Let's begin with the surface the binder covered: a patch of strands on a bacterial AraC-type arabinose-binding/dimerisation domain-containing protein, bordered by loops and short helical stretches, with hydrophobic side chains lying among lysines and arginines. The binder was a 119-residue nanobody that met this patch mainly through CDR2 and CDR3.

The target sequence: MKKFDLKQIETFGYAERQKNVFYEKPEFKIRIISLEAGEIIPECQMGSYVIFFCLEGKVAVNVNGQNTELGEQQLLVSEPGVYSMKTVEKSRLLGIQVKPIGARVLNEA

The starting nanobody: QVQLAETGGGLVQPGGARTLSCAASESVSSMSSMGWYRQAPGKPRELVAEIFRRGTIAYGDSLKGRFTISRDNAANTVNLQMNNLAPEDTALYYCNAETLEGVFDVDYWGQGTQVTVSS

Here is the predicted structure of the unmutated complex.
């Protein structure tokens, strides 16, 4: 059992975002996502389930062409797909990435 | 896009040893993680070993300390040393790499290399 106090986790900007992963296992990863106002995160193809929980601010999230807005205390759960994000204001989110159990099938590249 | 190629598979005697190697088209030191998974006929795919960028290593529960993963930056490979092999280790072994794209990691897989332990 491990307990984290999110207020005590140092956060880094987008350029150093790899440092924001604070717990990782082969099955899942947990990170802080810290974004400045007006930041645009371009599309990426995700093979995992994604959970976003907005801690501060407001983020527009697009998944598979469907746009939604995530504000403080709101949580988004989404299936694998094409993701992008944009902020209007400085935002801080908890991000959880979970690999599909038993569903990963190896394909040619 | 990352391309992965496994080598080192083949037929091995019980109690034997074998090293699998995974070559990557990108620097292995830049990946968020690299690892090995295996799938035996009629069984689900399972974790064998994973090494994270920061050096933390995770092993599958069933390996009983017989397998060791390492990263070789000079050769640009991630290697799996397998010792004391038994028929239950017979499986298709896949290399996996994770790379950071946007705010999350994306998985890449090799085609796999067969390890067969004679019984």

Every structure and outcome here was a computational prediction, and none came from an assay. Numbering runs sequentially along each chain, with no antibody scheme. Each design was built on, and compared with, the best so far, which we'll call the working design.

## Design 1: R54->W

We first changed R54 in CDR2, which formed a salt bridge with target E24 and a hydrogen bond to the backbone of target Q18. The predicted verdict was an impaired binder. The variant could not be placed reliably, but tryptophan cannot supply a salt bridge, which may have mattered.

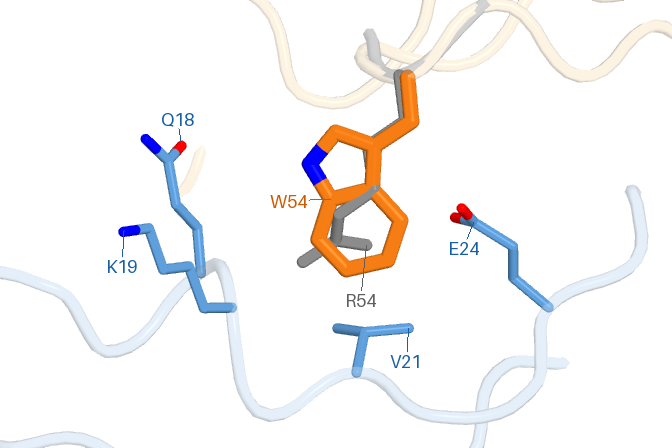
R54->W beside target Q18, K19, V21 and E24, with the old side chain gray, the new one orange and target residues blue. Only one of the repeated predictions is pictured each time, with dashes for its possible hydrogen bonds; a bond that most other predictions lack is treated as absent in the text.

## Design 2: F52->W

The binder's F52, also in CDR2, rested against target E24, K25 and P26. The mutant was predicted to be affinity-reducing. Again no trustworthy pose emerged, so crowding by the larger ring was only a guess.

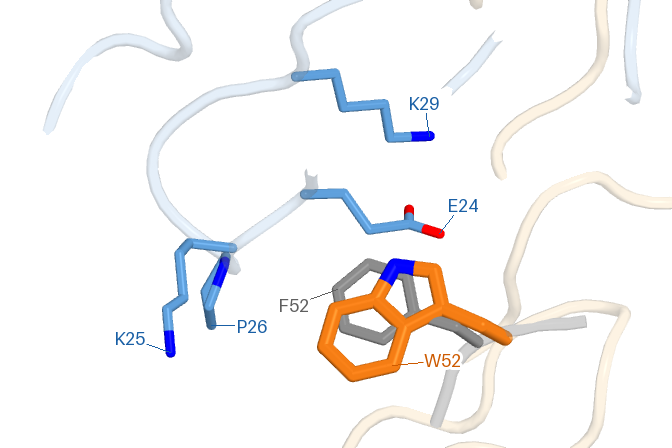
Binder F52->W with target E24, K25, P26 and K29.

## Design 3: R53->Y + L100->I

R53 in CDR2 hydrogen-bonded to target Q18, while L100 in CDR3 lay against target R17 and Q18. Predicted binding went up, and this became the working design.

Y53 now packed against target Q18. I100 kept leucine's contacts and added a backbone hydrogen bond to target R17, as binder G102 lost one. Closer packing on this helix may have helped, though neither substitution could claim the credit alone.

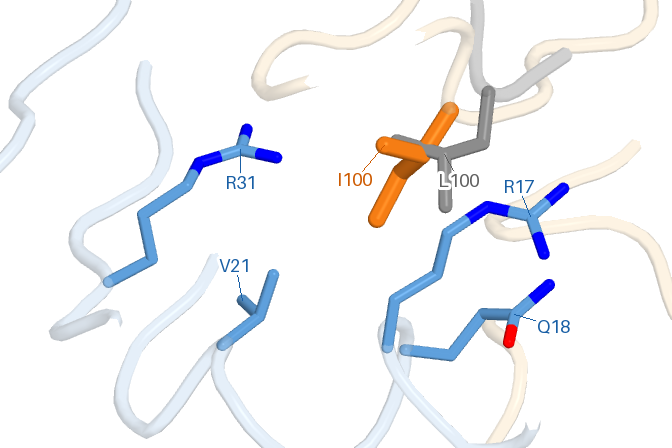
L100->I with target R17, Q18, V21 and R31.

## Design 4: I57->L

I57 in CDR2 had no lasting contact with the target. The prediction was an equivalent binder, so isoleucine stayed. Leucine made no lasting contact either, which probably explained the indifference.

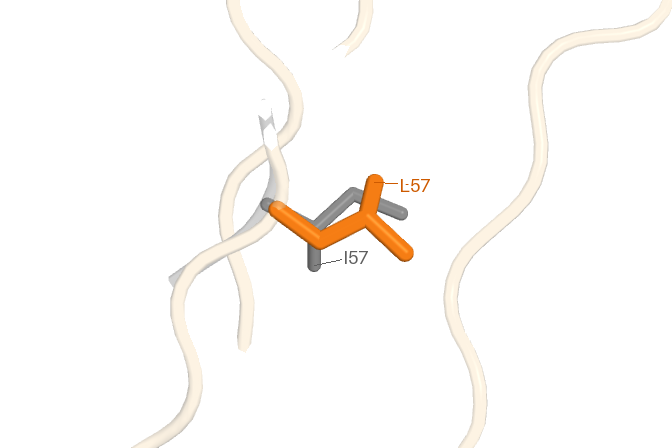
I57->L, with no target residue near enough to draw.

## Design 5: E98->D

E98 in CDR3 formed salt bridges with target K29 and K99. This mutant was classed as affinity-enhancing in the prediction, and we carried it forward.

Aspartate kept both bridges, and binder S32 and S33 gained hydrogen bonds to target K29, although binder D107 lost its bridge to target K99. The shorter acid perhaps let the serines share the lysine.

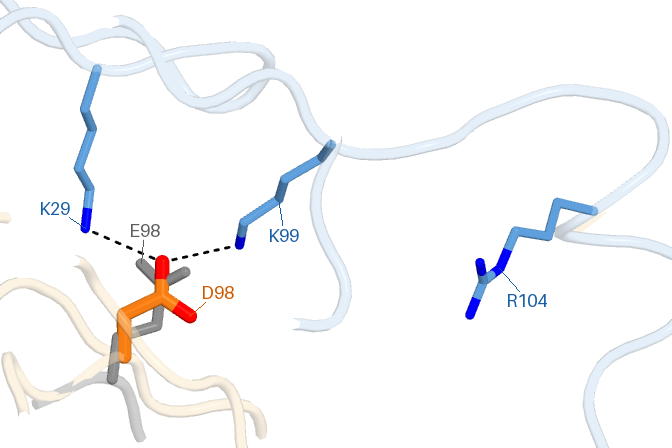
E98->D with target K29, K99 and R104.

## Design 6: D98->N

Next, the aspartate bridging target K29 and K99 became its neutral amide. Predicted binding fell sharply. Asparagine offered only a hydrogen bond to target K29, and the pose shifted. Since the two side chains are nearly the same size, negative charge was probably what this site needed.

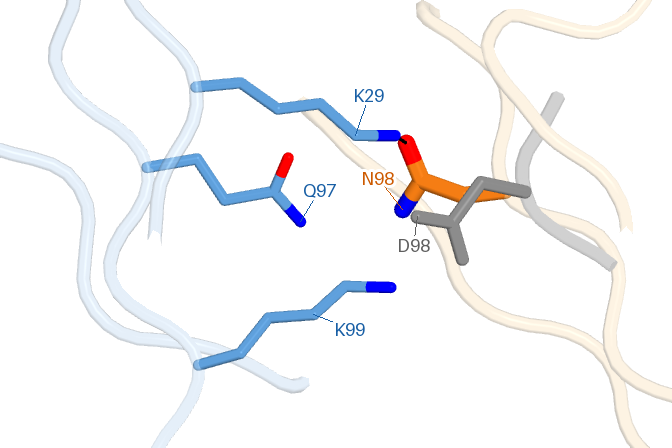
D98->N with target K29, Q97 and K99.

## Design 7: Y53->S

Y53 leaned on target Q18. The serine variant came out as a badly impaired binder in the prediction. It had no dependable pose, but serine was plausibly too short to cover a residue that both arginine and tyrosine had reached.

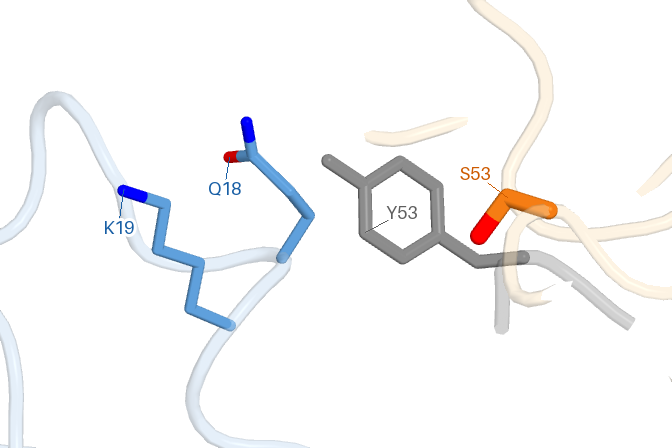
Y53->S with target Q18 and K19.

## Design 8: S30->R + D105->T

S30 in CDR1 hydrogen-bonded through its backbone to target Q18. D105 in CDR3 formed salt bridges with target K29 and R31, plus a backbone hydrogen bond to target Q97. The pair was predicted to be strongly affinity-reducing.

R30 kept the backbone bond. T105 hydrogen-bonded to target R31 and touched Q97, but both bridges were gone. That loss was the likelier cause, though the added arginine could not be ruled out.

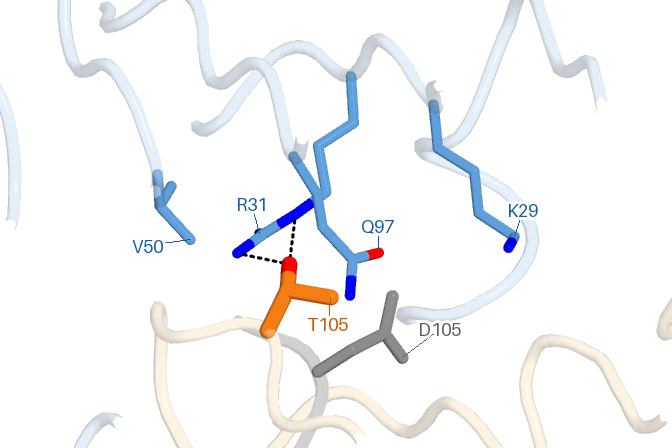
D105->T with target K29, R31, V50 and Q97.

## Design 9: E50->K

E50 in CDR2 sat against target P26. Modelled binding dropped far below that of the working design. The new lysine lay close to target K99, and binder S32 and S33 lost their bonds to target K29. Repulsion between like charges was the natural reading.

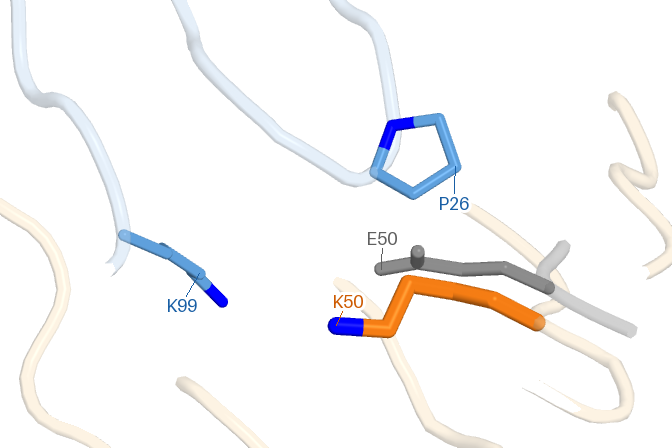
E50->K with target P26 and K99.

## Design 10: V103->I

V103 in CDR3 touched target I33, I41 and M85, with its backbone hydrogen-bonded to target R31. The predicted verdict was an equivalent binder, and valine remained. Isoleucine kept those contacts and also reached target F52, so the extra methyl group apparently fitted without adding much.

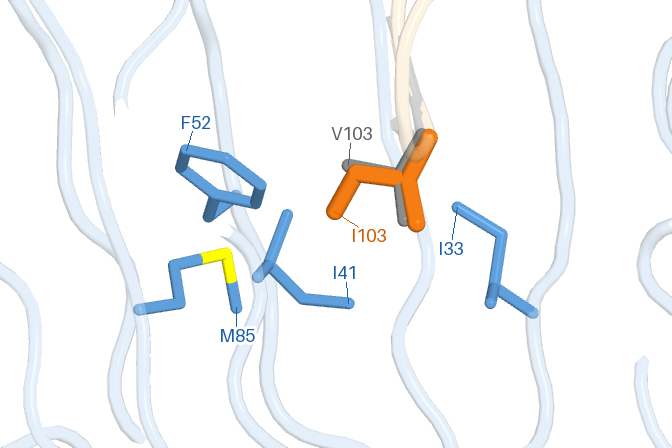
V103->I with target I33, I41, F52 and M85.

## Design 11: S30->A

We returned to S30 and its backbone bond to target Q18. The mutant was predicted to be affinity-neutral and was not adopted. Alanine made the same bond, suggesting that the serine hydroxyl contributed little.

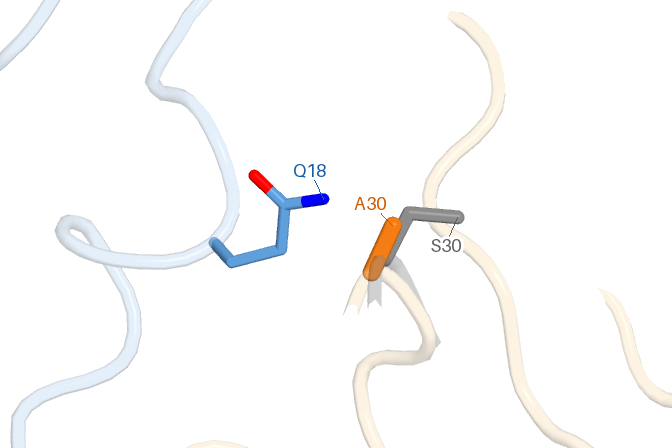
S30->A with target Q18.

## Design 12: E101->D

E101 in CDR3 only grazed target C44. Predicted binding went down steeply. Aspartate packed on that cysteine, while binder S32, I100 and V103 lost contacts with target K29, R17 and M85, respectively. Other hydrogen bonds appeared, and the contacts did not clearly explain so large a drop.

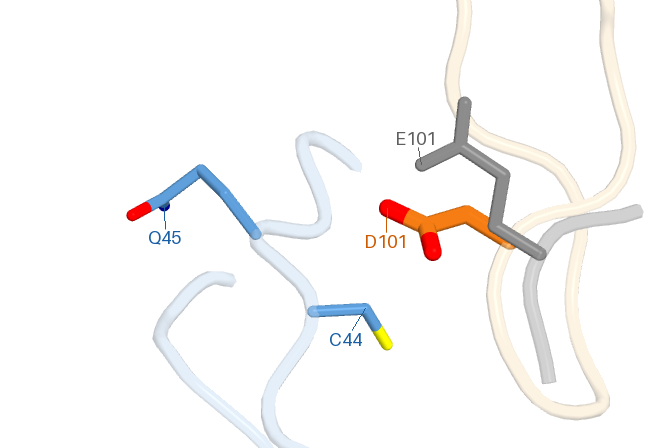
E101->D with target C44 and Q45.

## Design 13: F104->W

F104 in CDR3 nestled among target R31, M46, V50, F52, G95 and Q97. The prediction was an improved binder, which became our working design.

Tryptophan kept all those neighbours and added target I33, C44 and M85, although binder V103 lost touch with the last. The larger ring probably filled this mostly hydrophobic pocket more completely.

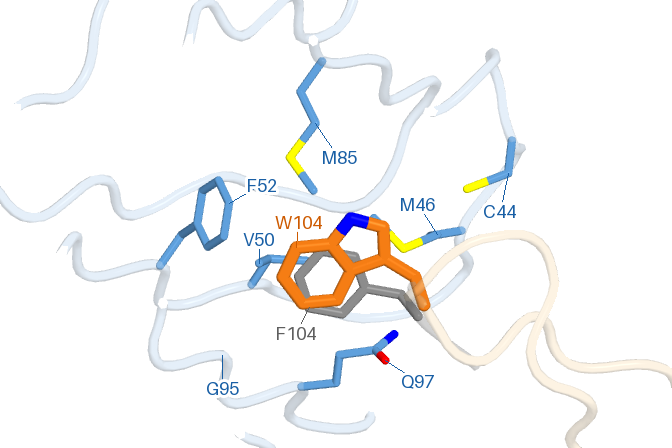
F104->W with target C44, M46, V50, F52, M85, G95 and Q97.

## Design 14: D105->N + D107->F

D105 bridged target K29 and R31, and D107, further along CDR3, hydrogen-bonded to the backbone of target G47. Computationally, the double mutant was strongly affinity-reducing.

N105 hydrogen-bonded to target R31 and Q97 but formed no salt bridge. F107 lay against target S48, Q97, K99 and P100, while binder W104 lost several pocket contacts. Removing two acids from a loop facing positive charges probably hurt, though their effects could not be separated.

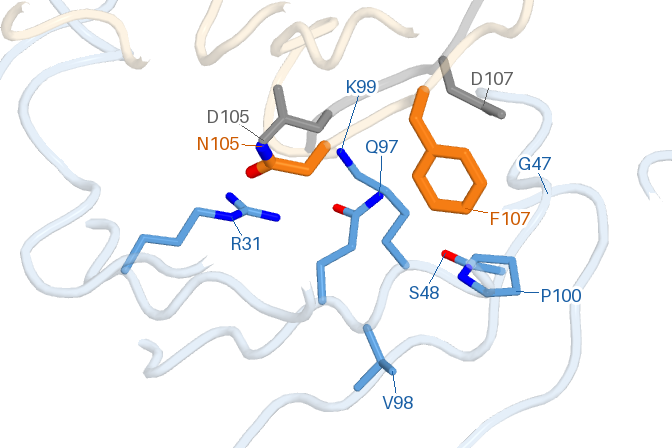
D105->N + D107->F with target R31, G47, S48, Q97, K99 and P100.

## Design 15: F52->L + I100->Q

Binder F52 covered target E24, K25, P26 and K29, while I100 lay on target R17 and Q18. Predicted binding fell well below that of the working design.

L52 no longer reached target K29, and binder S32 and S33 lost their bonds to it. Q100 gained hydrogen bonds to target Y14 and R31 but stopped packing on Q18. Lost packing at either position may have outweighed the polar gains.

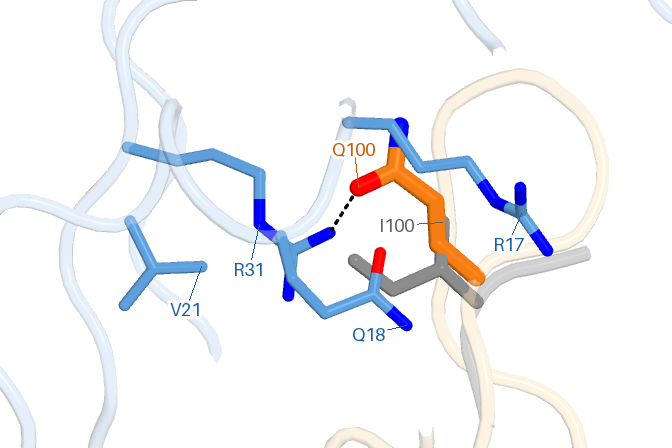
I100->Q with target R17, Q18, V21 and R31.

## Design 16: V103->E

V103 now touched target I33 and I41 and kept its backbone bond to target R31. The predicted verdict was a severely impaired binder. Glutamate preserved these contacts and reached target R17, but without a salt bridge. Placing an unpaired charge against two isoleucines was probably costly.

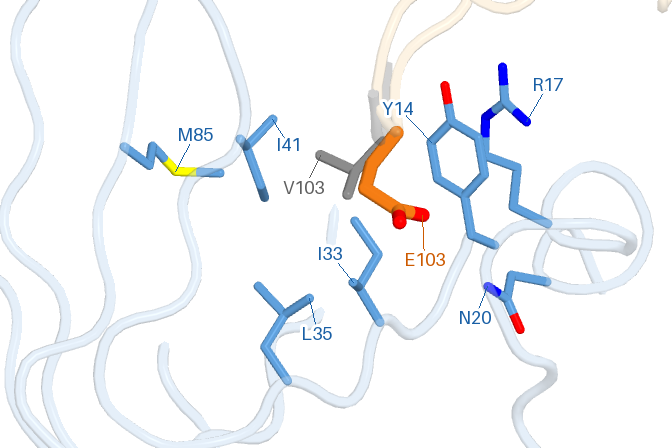
V103->E with target Y14, R17, I33, L35, I41 and M85.

## Design 17: D107->E

D107 hydrogen-bonded to the backbone of target G47. The mutant was predicted to be affinity-enhancing and became the working design. Glutamate traded that bond for salt bridges with target K99 and R104. One extra methylene apparently brought the carboxylate within reach of both.

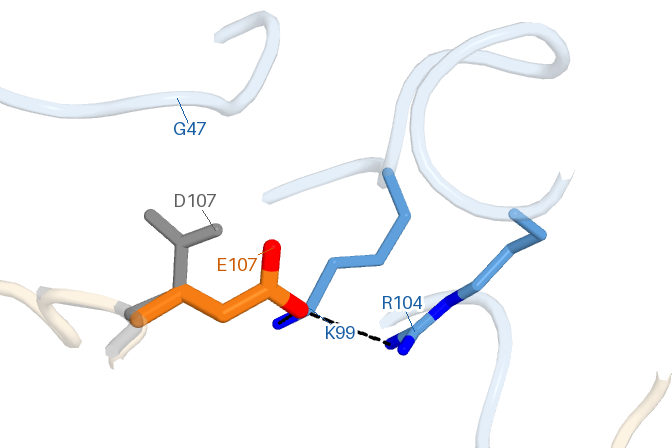
D107->E with target G47, K99 and R104.

## Design 18: S30->T + V103->I

S30 held target Q18 through its backbone, and V103 contacted target R31, I33, I41 and M85. Predicted binding stayed flat, so neither substitution was kept. T30 retained the backbone bond and I103 again reached target F52, consistent with the tolerance both positions had shown for modest changes.

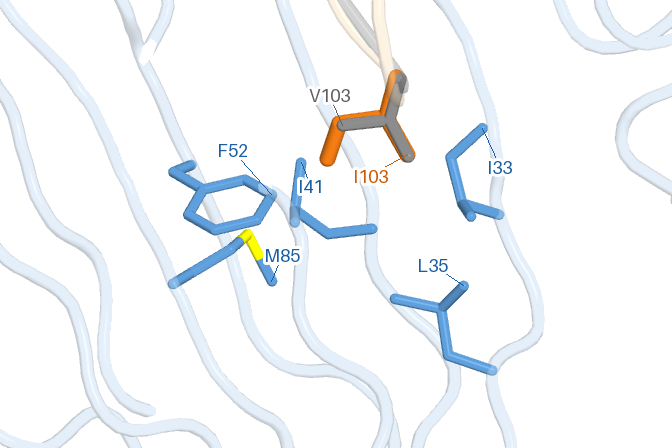
V103->I with target I33, L35, I41, F52 and M85.

## What the predictions favored

The best overall was design 17, carrying R53->Y + E98->D + L100->I + F104->W + D107->E. It was predicted to bind far better than the starting nanobody, with a confidently modelled interface.

Its sequence: QVQLAETGGGLVQPGGARTLSCAASESVSSMSSMGWYRQAPGKPRELVAEIFYRGTIAYGDSLKGRFTISRDNAANTVNLQMNNLAPEDTALYYCNADTIEGVWDVEYWGQGTQVTVSS

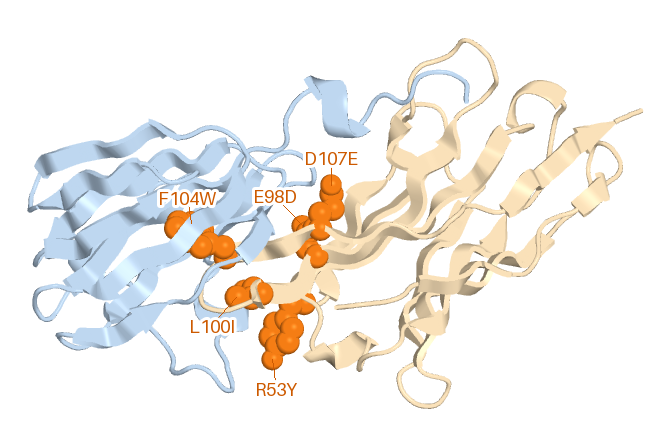
The whole final complex, with the target pale blue, the binder pale orange and side chains that differ from the start as orange spheres.

So what did this target want? First, the predictions favored hydrophobic side chains in the middle of CDR3: tryptophan at binder position 104, in the pocket lined by target M46, V50 and F52, and valine or isoleucine at 103, against target I33 and I41.

Second, they favored acids of the right length facing the target's positive charges: aspartate at binder 98 for target K29 and K99, and glutamate at 107 for target K99 and R104. Aspartate at 105, bridging target K29 and R31, also looked worth keeping, although it was never changed alone.

Third, they favored covering target R17 and Q18 with binder Y53 and I100, a pair introduced together, and retaining binder F52, R54 and E101. Binder positions 30 and 57 tolerated conservative changes.

Finally, the predictions argued against neutralizing binder position 98, putting lysine at 50 or glutamate at 103, shrinking 53 to serine, shortening the acid at 101, and placing tryptophan at 52 or 54.